# Side-chain swaps in a minibinder for a nucleotidyl transferase domain

The target is a polymerase nucleotidyl transferase domain-containing protein from an unclassified Spirochaetota bacterium; the sequence shown may be just one domain of it.

Target sequence: MDKSIHQSLKDVFPFLKEKFGVSRIAVFGSTAKGAMMPDSDIDMVIEFEHPLGLEFYDLNRFLRNYLHRRVDILTPEGLKSIRSERIKRSIMESLIYV

The site includes a loop at target Pro51 to Gly53 and the helix that follows, bearing Phe56, Tyr57 and Arg64. It extends across a strand containing Asp72 to a loop at Ile82 to Ser84.

The starting minibinder has 88 residues: MKLEDIDLEKAMTAIGYAIQNQSGYDLYYDEEEGYAIYEVTLPLKNGEEITLYIRVLNISYIDSYEELEENYKKGIAEGLEKHEKEEQ

Co-folded model of the target and the binder:
């Protein structure tokens, strides 16, 4: 995992838990492999204590501003919804929890 | 059916839940960067519901609530048009 992204997520986790009900964060893709390009998006799986609805946009905006990169946030529900078993397995096997 | 028949305030929340519960990773390859397709059930102003597939820009590209609303309105309008053609 990119060490700067890893530390940034660790630092902000208490705020995410309190504000958005975040219970666990994992990264995958180029961020997890330490192969980030300067313009790479950060792919995350985020678990929540409660659904967010419109606040899901607020969380996305906060993380983008905080991390200075666009983020793609997948939930366990979203992960389960992926129809391609190959893609789903690839993501699950590459998860690195913060 | 028209965009004006949709309860937009409630639709914004419903789309938020749909995005949270679904993935665009394997549902739609689009030549326009950043778009995804979601299945949403939207409330009508008359109390009924409609289920649509809407194509919207990923929220990671959206900088304000005004842009978010316009993004979703466009997706709803396109989804309604496609839904009407399939009903024919």
């Amino acid at each position: 995992m990119d060490k700067s992204i890893h530390q940034s997520l660790k630092d902000v986790f208490p705020f995410l838990k309190e504000k958005f009900g975040v219970s666990r964060i994992a990264v995958f893709g180029s961020t997890a492999k330490g192969a980030m390009m300067p313009d790479s998006d950060i792919d995350m799986v985020i678990e929540f204590e409660h659904p967010l609805g419109l606040e899901f946009y607020d969380l996305n905006r906060f993380l983008r501003n905080y991390l200075h990169r666009r983020v793609d946030i997948l939930t366990p529900e979203g992960l389960k919804s992926i129809r391609s078993e190959r893609i789903k397995r690839s993501i699950m096997e590459s998860l690195i929890y913060v | 059916m028209k965009l004006e028949d949709i309860d937009l305030e409630k639709a914004m929340t419903a789309i938020g839940y749909a995005i949270q519960n679904q993935s665009g990773y394997d549902l739609y390859y689009d030549e326009e960067e950043g778009y995804a397709i979601y299945e949403v059930t939207l409330p009508l102003k008359n109390g009924e519901e409609i289920t649509l597939y809407i194509r919207v820009l990923n929220i990671s590209y959206i900088d304000s609530y005004e842009e978010l609303e316009e993004n979703y309105k466009k997706g709803i309008a396109e989804g309604l048009e496609k839904h009407e053609k399939e009903e024919q």

All structures and binding effects described here are computed, not measured. Each mutant carries one swap in the binder and is compared with the reference, the best design up to that point.

## Tyrosine 17 to arginine

How does the starting design respond to arginine at this position in its first helix?

Result: Predicted affinity is lower, and the starting design remains the reference. Tyr17 lies against target Pro51, Leu52 and Gly53, whereas arginine keeps only Gly53. A flat ring probably covers this nonpolar loop better than a flexible, charged chain.

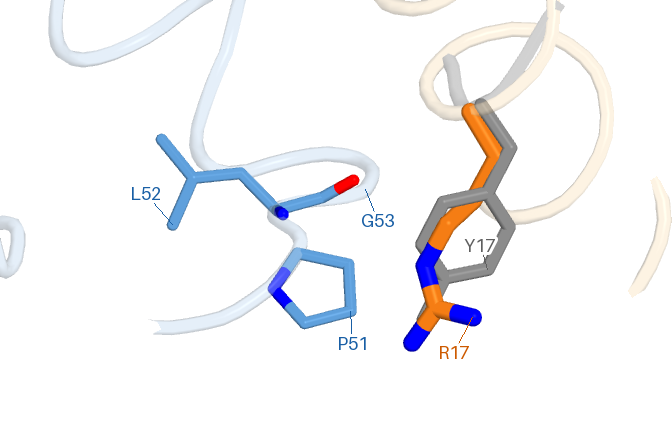
Tyrosine 17 to arginine beside target Pro51, Leu52 and Gly53, with the old side chain gray, the new one orange and target residues blue. In every panel, a dashed line is a polar contact in that particular model; the text follows the consensus of the predictions, so the two can differ.

## Isoleucine 59 to tyrosine

What happens when this binder loop position becomes aromatic?

Result: The mutant comes out behind in the prediction. Like isoleucine, tyrosine touches target Phe56, Tyr57 and Asn60. It adds a backbone hydrogen bond to target Arg64, and binder Ser60 gains a bond to the backbone of target Val71. These additions do not explain the decline, though the ring may fit less comfortably.

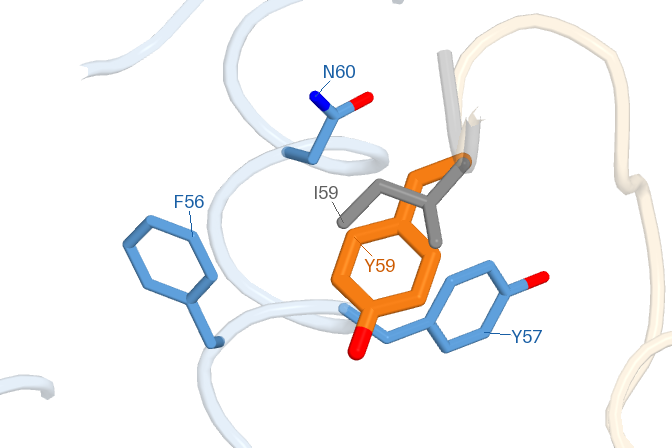
Isoleucine 59 to tyrosine, with target Phe56, Tyr57 and Asn60.

## Glycine 16 to leucine

What does adding a side chain here do in the first helix?

Result: Predicted affinity is higher, and this mutant becomes the reference. Glycine only grazes target Gly53 and Leu54, while leucine rests against both. Elsewhere, binder Asp63 gains a backbone hydrogen bond to target Tyr57, and binder Tyr17 and Gln20 lose their contacts with target Gly53. Leucine plausibly fills a nonpolar gap, and it also favors a helix more than glycine does.

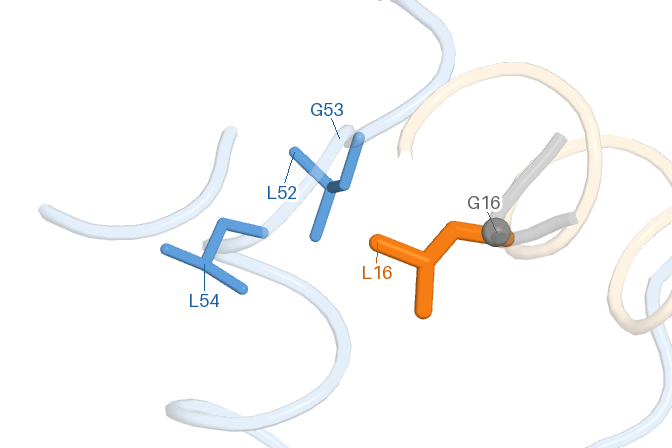
Glycine 16 to leucine, with target Leu52, Gly53 and Leu54.

## Leucine 16 to tyrosine

How does tyrosine compare at the same position?

Result: It comes out far behind in the prediction, so Leu16 stays. Tyrosine still meets target Gly53 and Leu54. Binder Tyr17 regains target Gly53 and binder Tyr25 picks up target Leu74, but the bond from binder Asp63 to target Tyr57 disappears. The rigid ring may be too bulky, shifting the binder on the site.

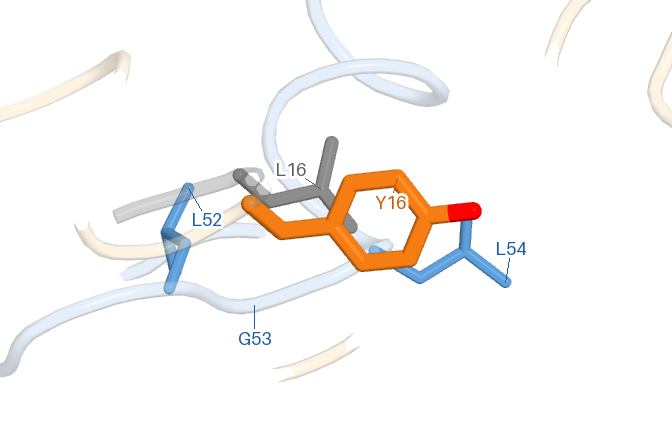
Leucine 16 to tyrosine, with target Leu52, Gly53 and Leu54.

## Isoleucine 59 to alanine

What follows from trimming this loop side chain to a methyl group?

Result: Predicted affinity is much lower. The mutant cannot be placed reliably on the target, so its contacts are unknown. Isoleucine nestles against target Phe56, Tyr57 and Asn60, and alanine is probably too short to fill that space.

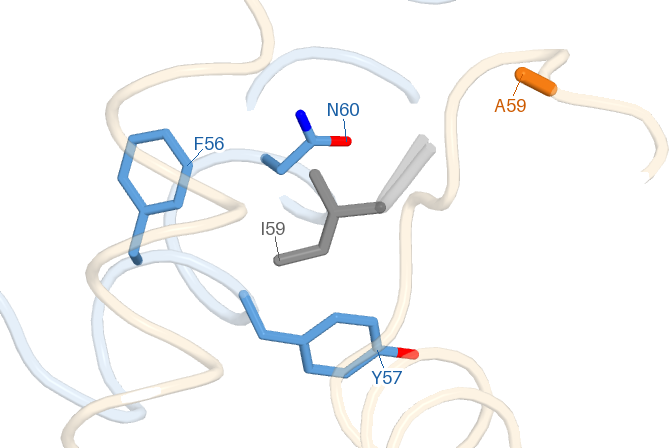
Isoleucine 59 to alanine, overlaid on the reference pose near target Phe56, Tyr57 and Asn60.

## Aspartate 26 to leucine

How does a nonpolar residue of similar shape fare at this loop position?

Result: The prediction puts it far behind, with no dependable binding arrangement. Asp26 touches target Ile82 and Arg83 and hydrogen-bonds to the Arg83 backbone. Leucine's side chain cannot accept that bond or complement arginine's charge, which likely accounts for the loss.

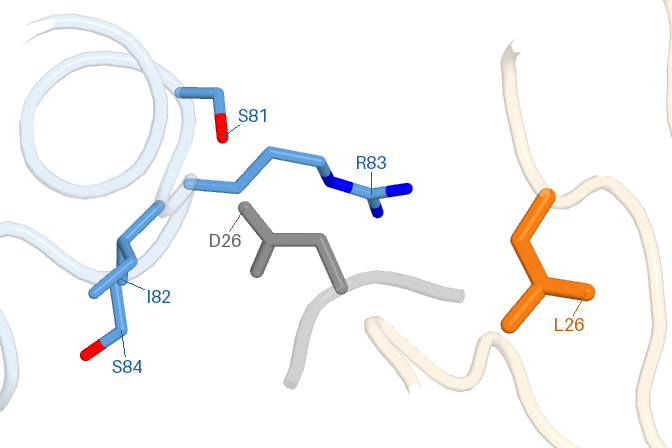
Aspartate 26 to leucine, overlaid on the reference pose near target Ile82, Arg83 and Ser84.

## Tyrosine 25 to histidine

What is the effect of a smaller ring at the neighboring loop position?

Result: Predicted affinity is far lower, and the mutant's placement is uncertain. In the reference, Tyr25 leans on target Ile87. Histidine is shorter and more polar, so it may be a poor partner for that hydrocarbon side chain.

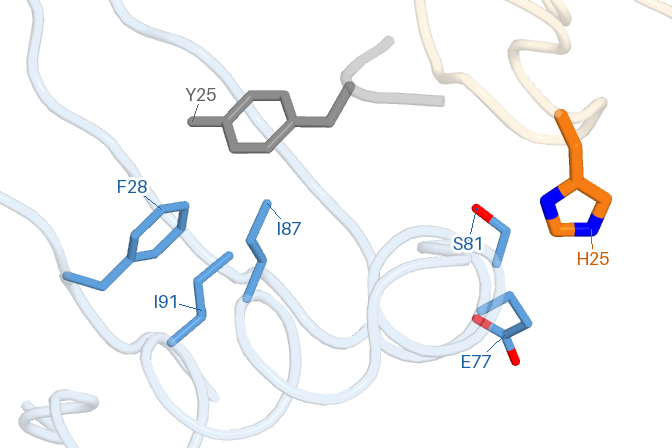
Tyrosine 25 to histidine, overlaid on the reference pose near target Phe28, Ile87 and Ile91.

## Tyrosine 61 to tryptophan

How does the binder respond to a double ring at this loop position?

Result: The mutant comes out about level in the prediction, and the reference keeps Tyr61. Both residues lie against target Arg70. Either aromatic face can suit an arginine, and the extra area apparently adds little.

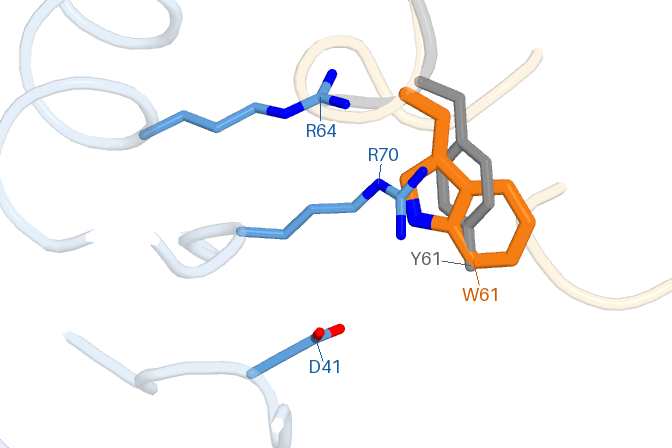
Tyrosine 61 to tryptophan, with target Asp41, Arg64 and Arg70.

## Tyrosine 25 to tryptophan

What does the same swap do at binder position 25?

Result: Here it comes out far behind in the prediction, without a trustworthy model of the complex. Tryptophan may be too wide for the space Tyr25 occupies beside target Ile87. Since histidine also fares badly, the position seems to need tyrosine's particular size and shape.

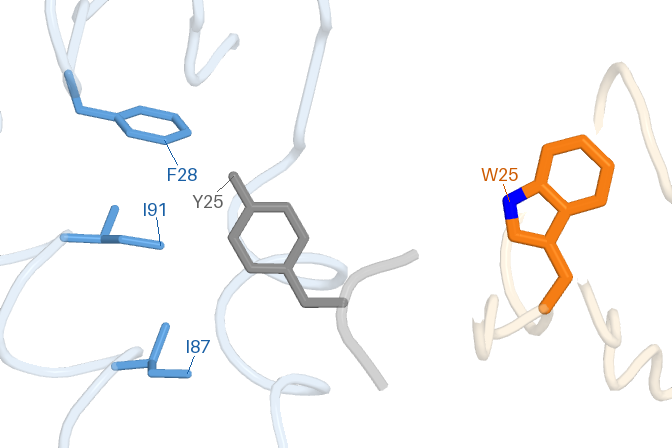
Tyrosine 25 to tryptophan, overlaid on the reference pose near target Phe28, Ile87 and Ile91.

## Tyrosine 61 to arginine

What happens with a positive charge at this loop position?

Result: Predicted affinity is much lower, and no clear docking arrangement emerges. The swap removes the ring that rests on target Arg70 and brings a like charge close to it. Either change could be responsible.

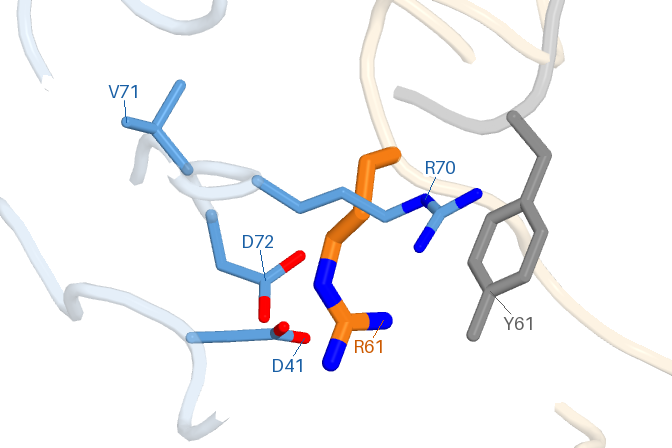
Tyrosine 61 to arginine, overlaid on the reference pose near target Asp41, Arg70 and Asp72.

## Isoleucine 59 to asparagine

How does a polar side chain of roughly similar length compare here?

Result: Asparagine lands far behind in the prediction, leaving the binder's position unresolved. An amide is probably a poor substitute for hydrocarbon against target Phe56 and Tyr57. Together with the alanine and tyrosine mutants, this points to a preference for a medium-sized, nonpolar residue.

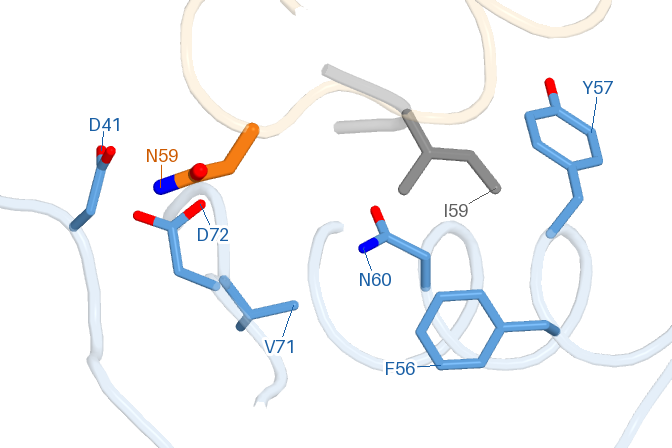
Isoleucine 59 to asparagine, overlaid on the reference pose near target Phe56, Tyr57 and Asn60.

## Tyrosine 65 to leucine

What does an aliphatic residue do at this position in the binder's second helix?

Result: Predicted affinity is sharply lower, and the modelled complex is unreliable. Tyr65 offers both a ring against target Tyr57 and a hydrogen bond to target Asp58. Leucine stays nonpolar but has neither ring nor hydroxyl, and this swap cannot show which matters more.

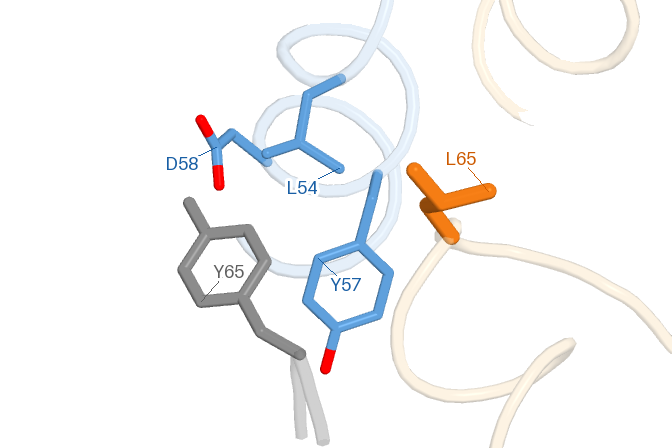
Tyrosine 65 to leucine, overlaid on the reference pose near target Leu54, Tyr57 and Asp58.

## Glutamine 20 to asparagine

What comes of shortening this first-helix side chain by one carbon?

Result: The mutant falls far behind in the prediction and has no well-defined placement. Gln20 hydrogen-bonds to the backbone of target Leu52, touches target Phe56, and bonds through its own backbone to target Thr75. Asparagine keeps the amide but probably lacks the reach to serve these partners together.

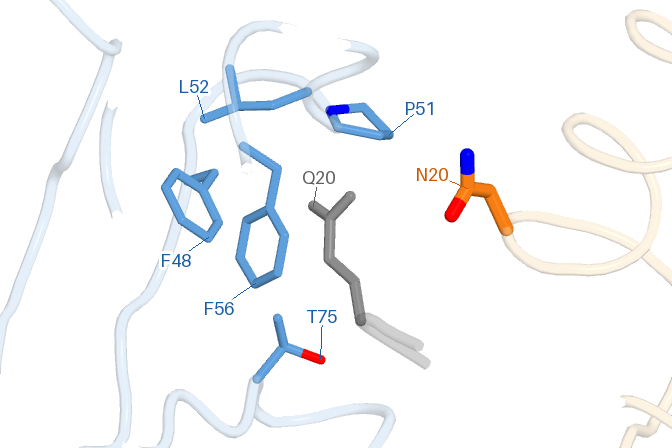
Glutamine 20 to asparagine, overlaid on the reference pose near target Leu52, Phe56 and Thr75.

## Asparagine 58 to serine

How does a hydroxyl compare with an amide at this loop position?

Result: Serine's predicted affinity is far lower, and how the mutant would sit is unclear. Asn58 hydrogen-bonds to Asp72 on the target's strand. Serine can also donate a hydrogen bond, but may be too short to make this one.

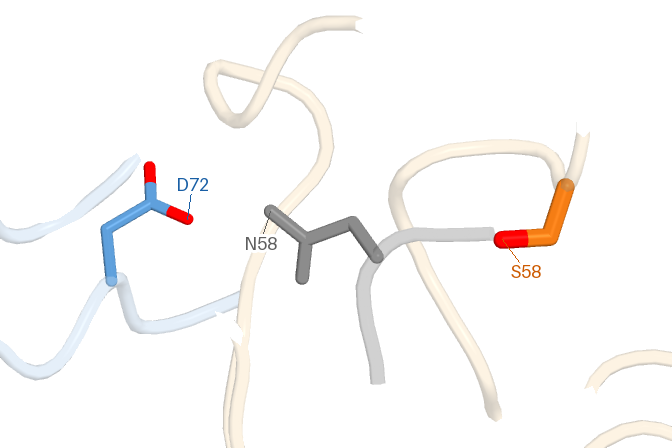
Asparagine 58 to serine, overlaid on the reference pose near target Asp72.

## Isoleucine 62 to valine

What follows from removing one carbon from this branched loop residue?

Result: Valine comes out far behind in the prediction, with no credible bound structure. Ile62 presses against target Tyr57 and hydrogen-bonds to it through the binder backbone. Valine could keep that bond, so looser packing is a possible cause, though the contacts hardly explain so large a drop.

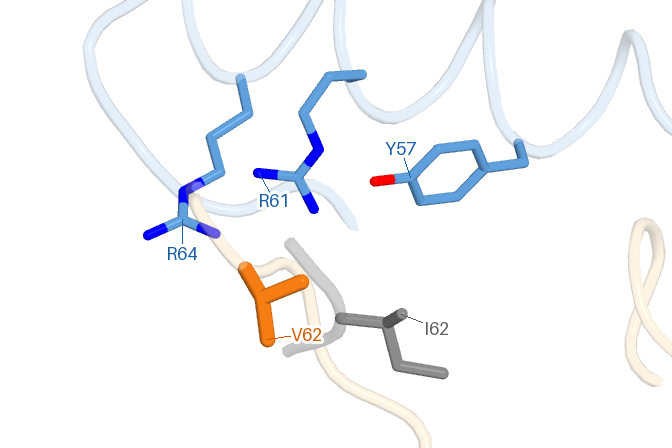
Isoleucine 62 to valine, overlaid on the reference pose near target Tyr57, Arg61 and Arg64.

## Tyrosine 61 to phenylalanine

What happens when this loop residue keeps its ring and sheds its hydroxyl?

Result: Predicted affinity is much lower, and the binding geometry is left in doubt. Phenylalanine should be able to lie on target Arg70 as tyrosine does, so the contacts offer no explanation. Tyrosine and tryptophan both carry a polar group on an aromatic ring, a combination that phenylalanine and arginine lack and that may matter here.

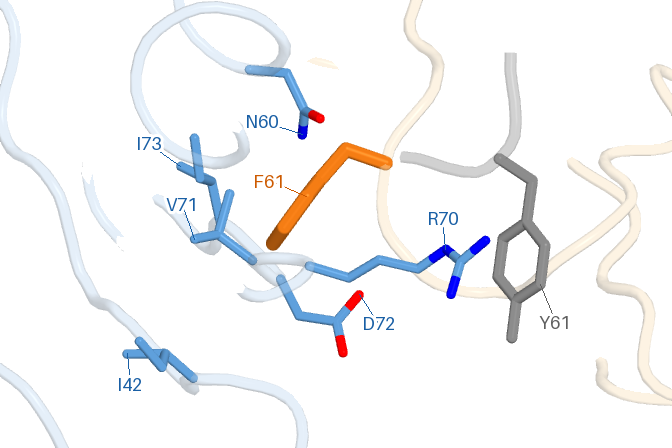
Tyrosine 61 to phenylalanine, overlaid on the reference pose near target Asn60, Arg70 and Asp72.

## Asparagine 21 to glutamate

How does a negative charge fare at this position in the first helix?

Result: The mutant comes out ahead in the prediction and becomes the reference, carrying both Leu16 and Glu21. Asn21 sits against target Glu77, whereas glutamate only brushes target Glu77, Gly78 and Ser81. The contacts do not explain the gain, especially with like charges nearby. Glutamate's greater tendency to form a helix may contribute.

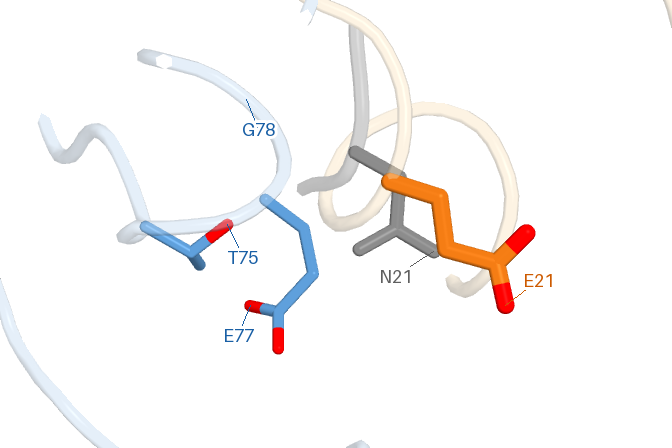
Asparagine 21 to glutamate, with target Thr75, Glu77 and Gly78.

## Tyrosine 17 to proline

What does proline do at this first-helix position?

Result: Predicted affinity is far lower than for the new reference, which is kept. Tyr17 covers target Pro51 and Leu52, while proline meets target Gly53 and Leu54 instead. Binder Gln20 also loses its hydrogen bond to the backbone of target Leu52. As with arginine, the ring's contacts are gone, and proline may additionally distort the helix.

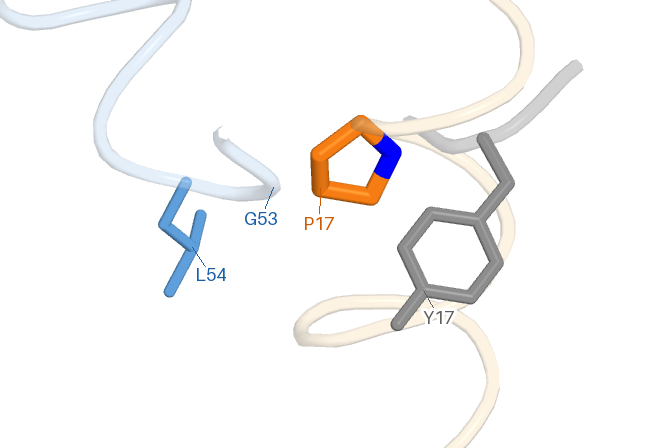
Tyrosine 17 to proline near target Gly53 and Leu54, with the old binder overlaid on the new pose.

## Glutamine 20 to histidine

How does a polar ring compare with the amide at this helix position?

Result: Histidine finishes far behind in the prediction and cannot be positioned with any certainty. Gln20 fits against target Leu52, Phe56 and Thr75 while bonding to the Leu52 backbone. A rigid ring probably cannot reproduce that geometry. As with asparagine, the ability to hydrogen-bond does not appear to be enough.

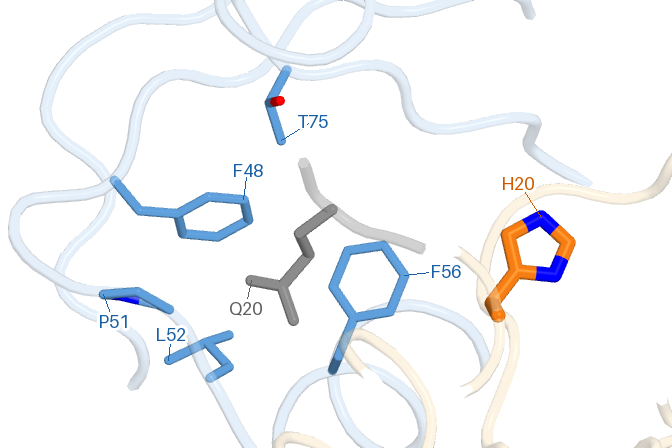
Glutamine 20 to histidine, overlaid on the reference pose near target Leu52, Phe56 and Thr75.

## The final design

The best design carries two swaps, glycine 16 to leucine and asparagine 21 to glutamate. It comes out far ahead of the starting design in the prediction, and its interface is modelled with confidence.

Final sequence: MKLEDIDLEKAMTAILYAIQEQSGYDLYYDEEEGYAIYEVTLPLKNGEEITLYIRVLNISYIDSYEELEENYKKGIAEGLEKHEKEEQ

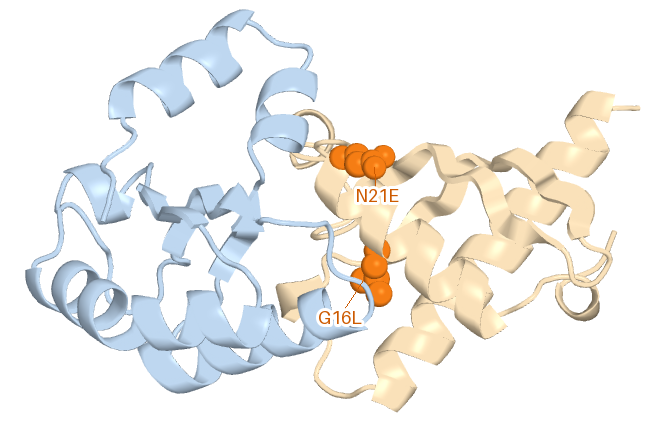
The whole final complex, with the target pale blue, the binder pale orange, and the binder's Leu16 and Glu21 side chains as orange spheres.

## What this target wants from a binder

Along the binder's first helix, the predictions favor leucine at 16 against target Gly53 and Leu54, tyrosine at 17 over target Pro51 and Leu52, and glutamine at 20 reaching the backbone of target Leu52. They prefer glutamate to asparagine at 21, although it makes little contact.

In the following loop, they favor tyrosine at 25, which ends up against target Phe28 and Ile82, and aspartate at 26, which bonds to the backbone of target Arg83 and Ser84.

Around the target's Tyr57, they favor branched, nonpolar isoleucines at binder positions 59 and 62, and a tyrosine at 65 that also bonds to target Asp58. Nearby, they favor asparagine at binder position 58 for target Asp72, and tyrosine or tryptophan at 61 for target Arg70. Binder Ser23, Ser60, Asp63, Ser64 and Leu68 also make contacts, including salt bridges from Asp63 to target Arg61 and Arg64, but no swap tests them.

The predictions disfavor shortening the side chains at binder positions 20, 58, 59 and 62, and adding ring bulk at 16, 20, 25 and 59. They also weigh against arginine at 17 or 61, proline at 17, histidine at 25, leucine at 26 or 65, and phenylalanine at 61. Even conservative swaps can be costly in these models, which favor filling an open gap while preserving the reach and shape of side chains already in contact.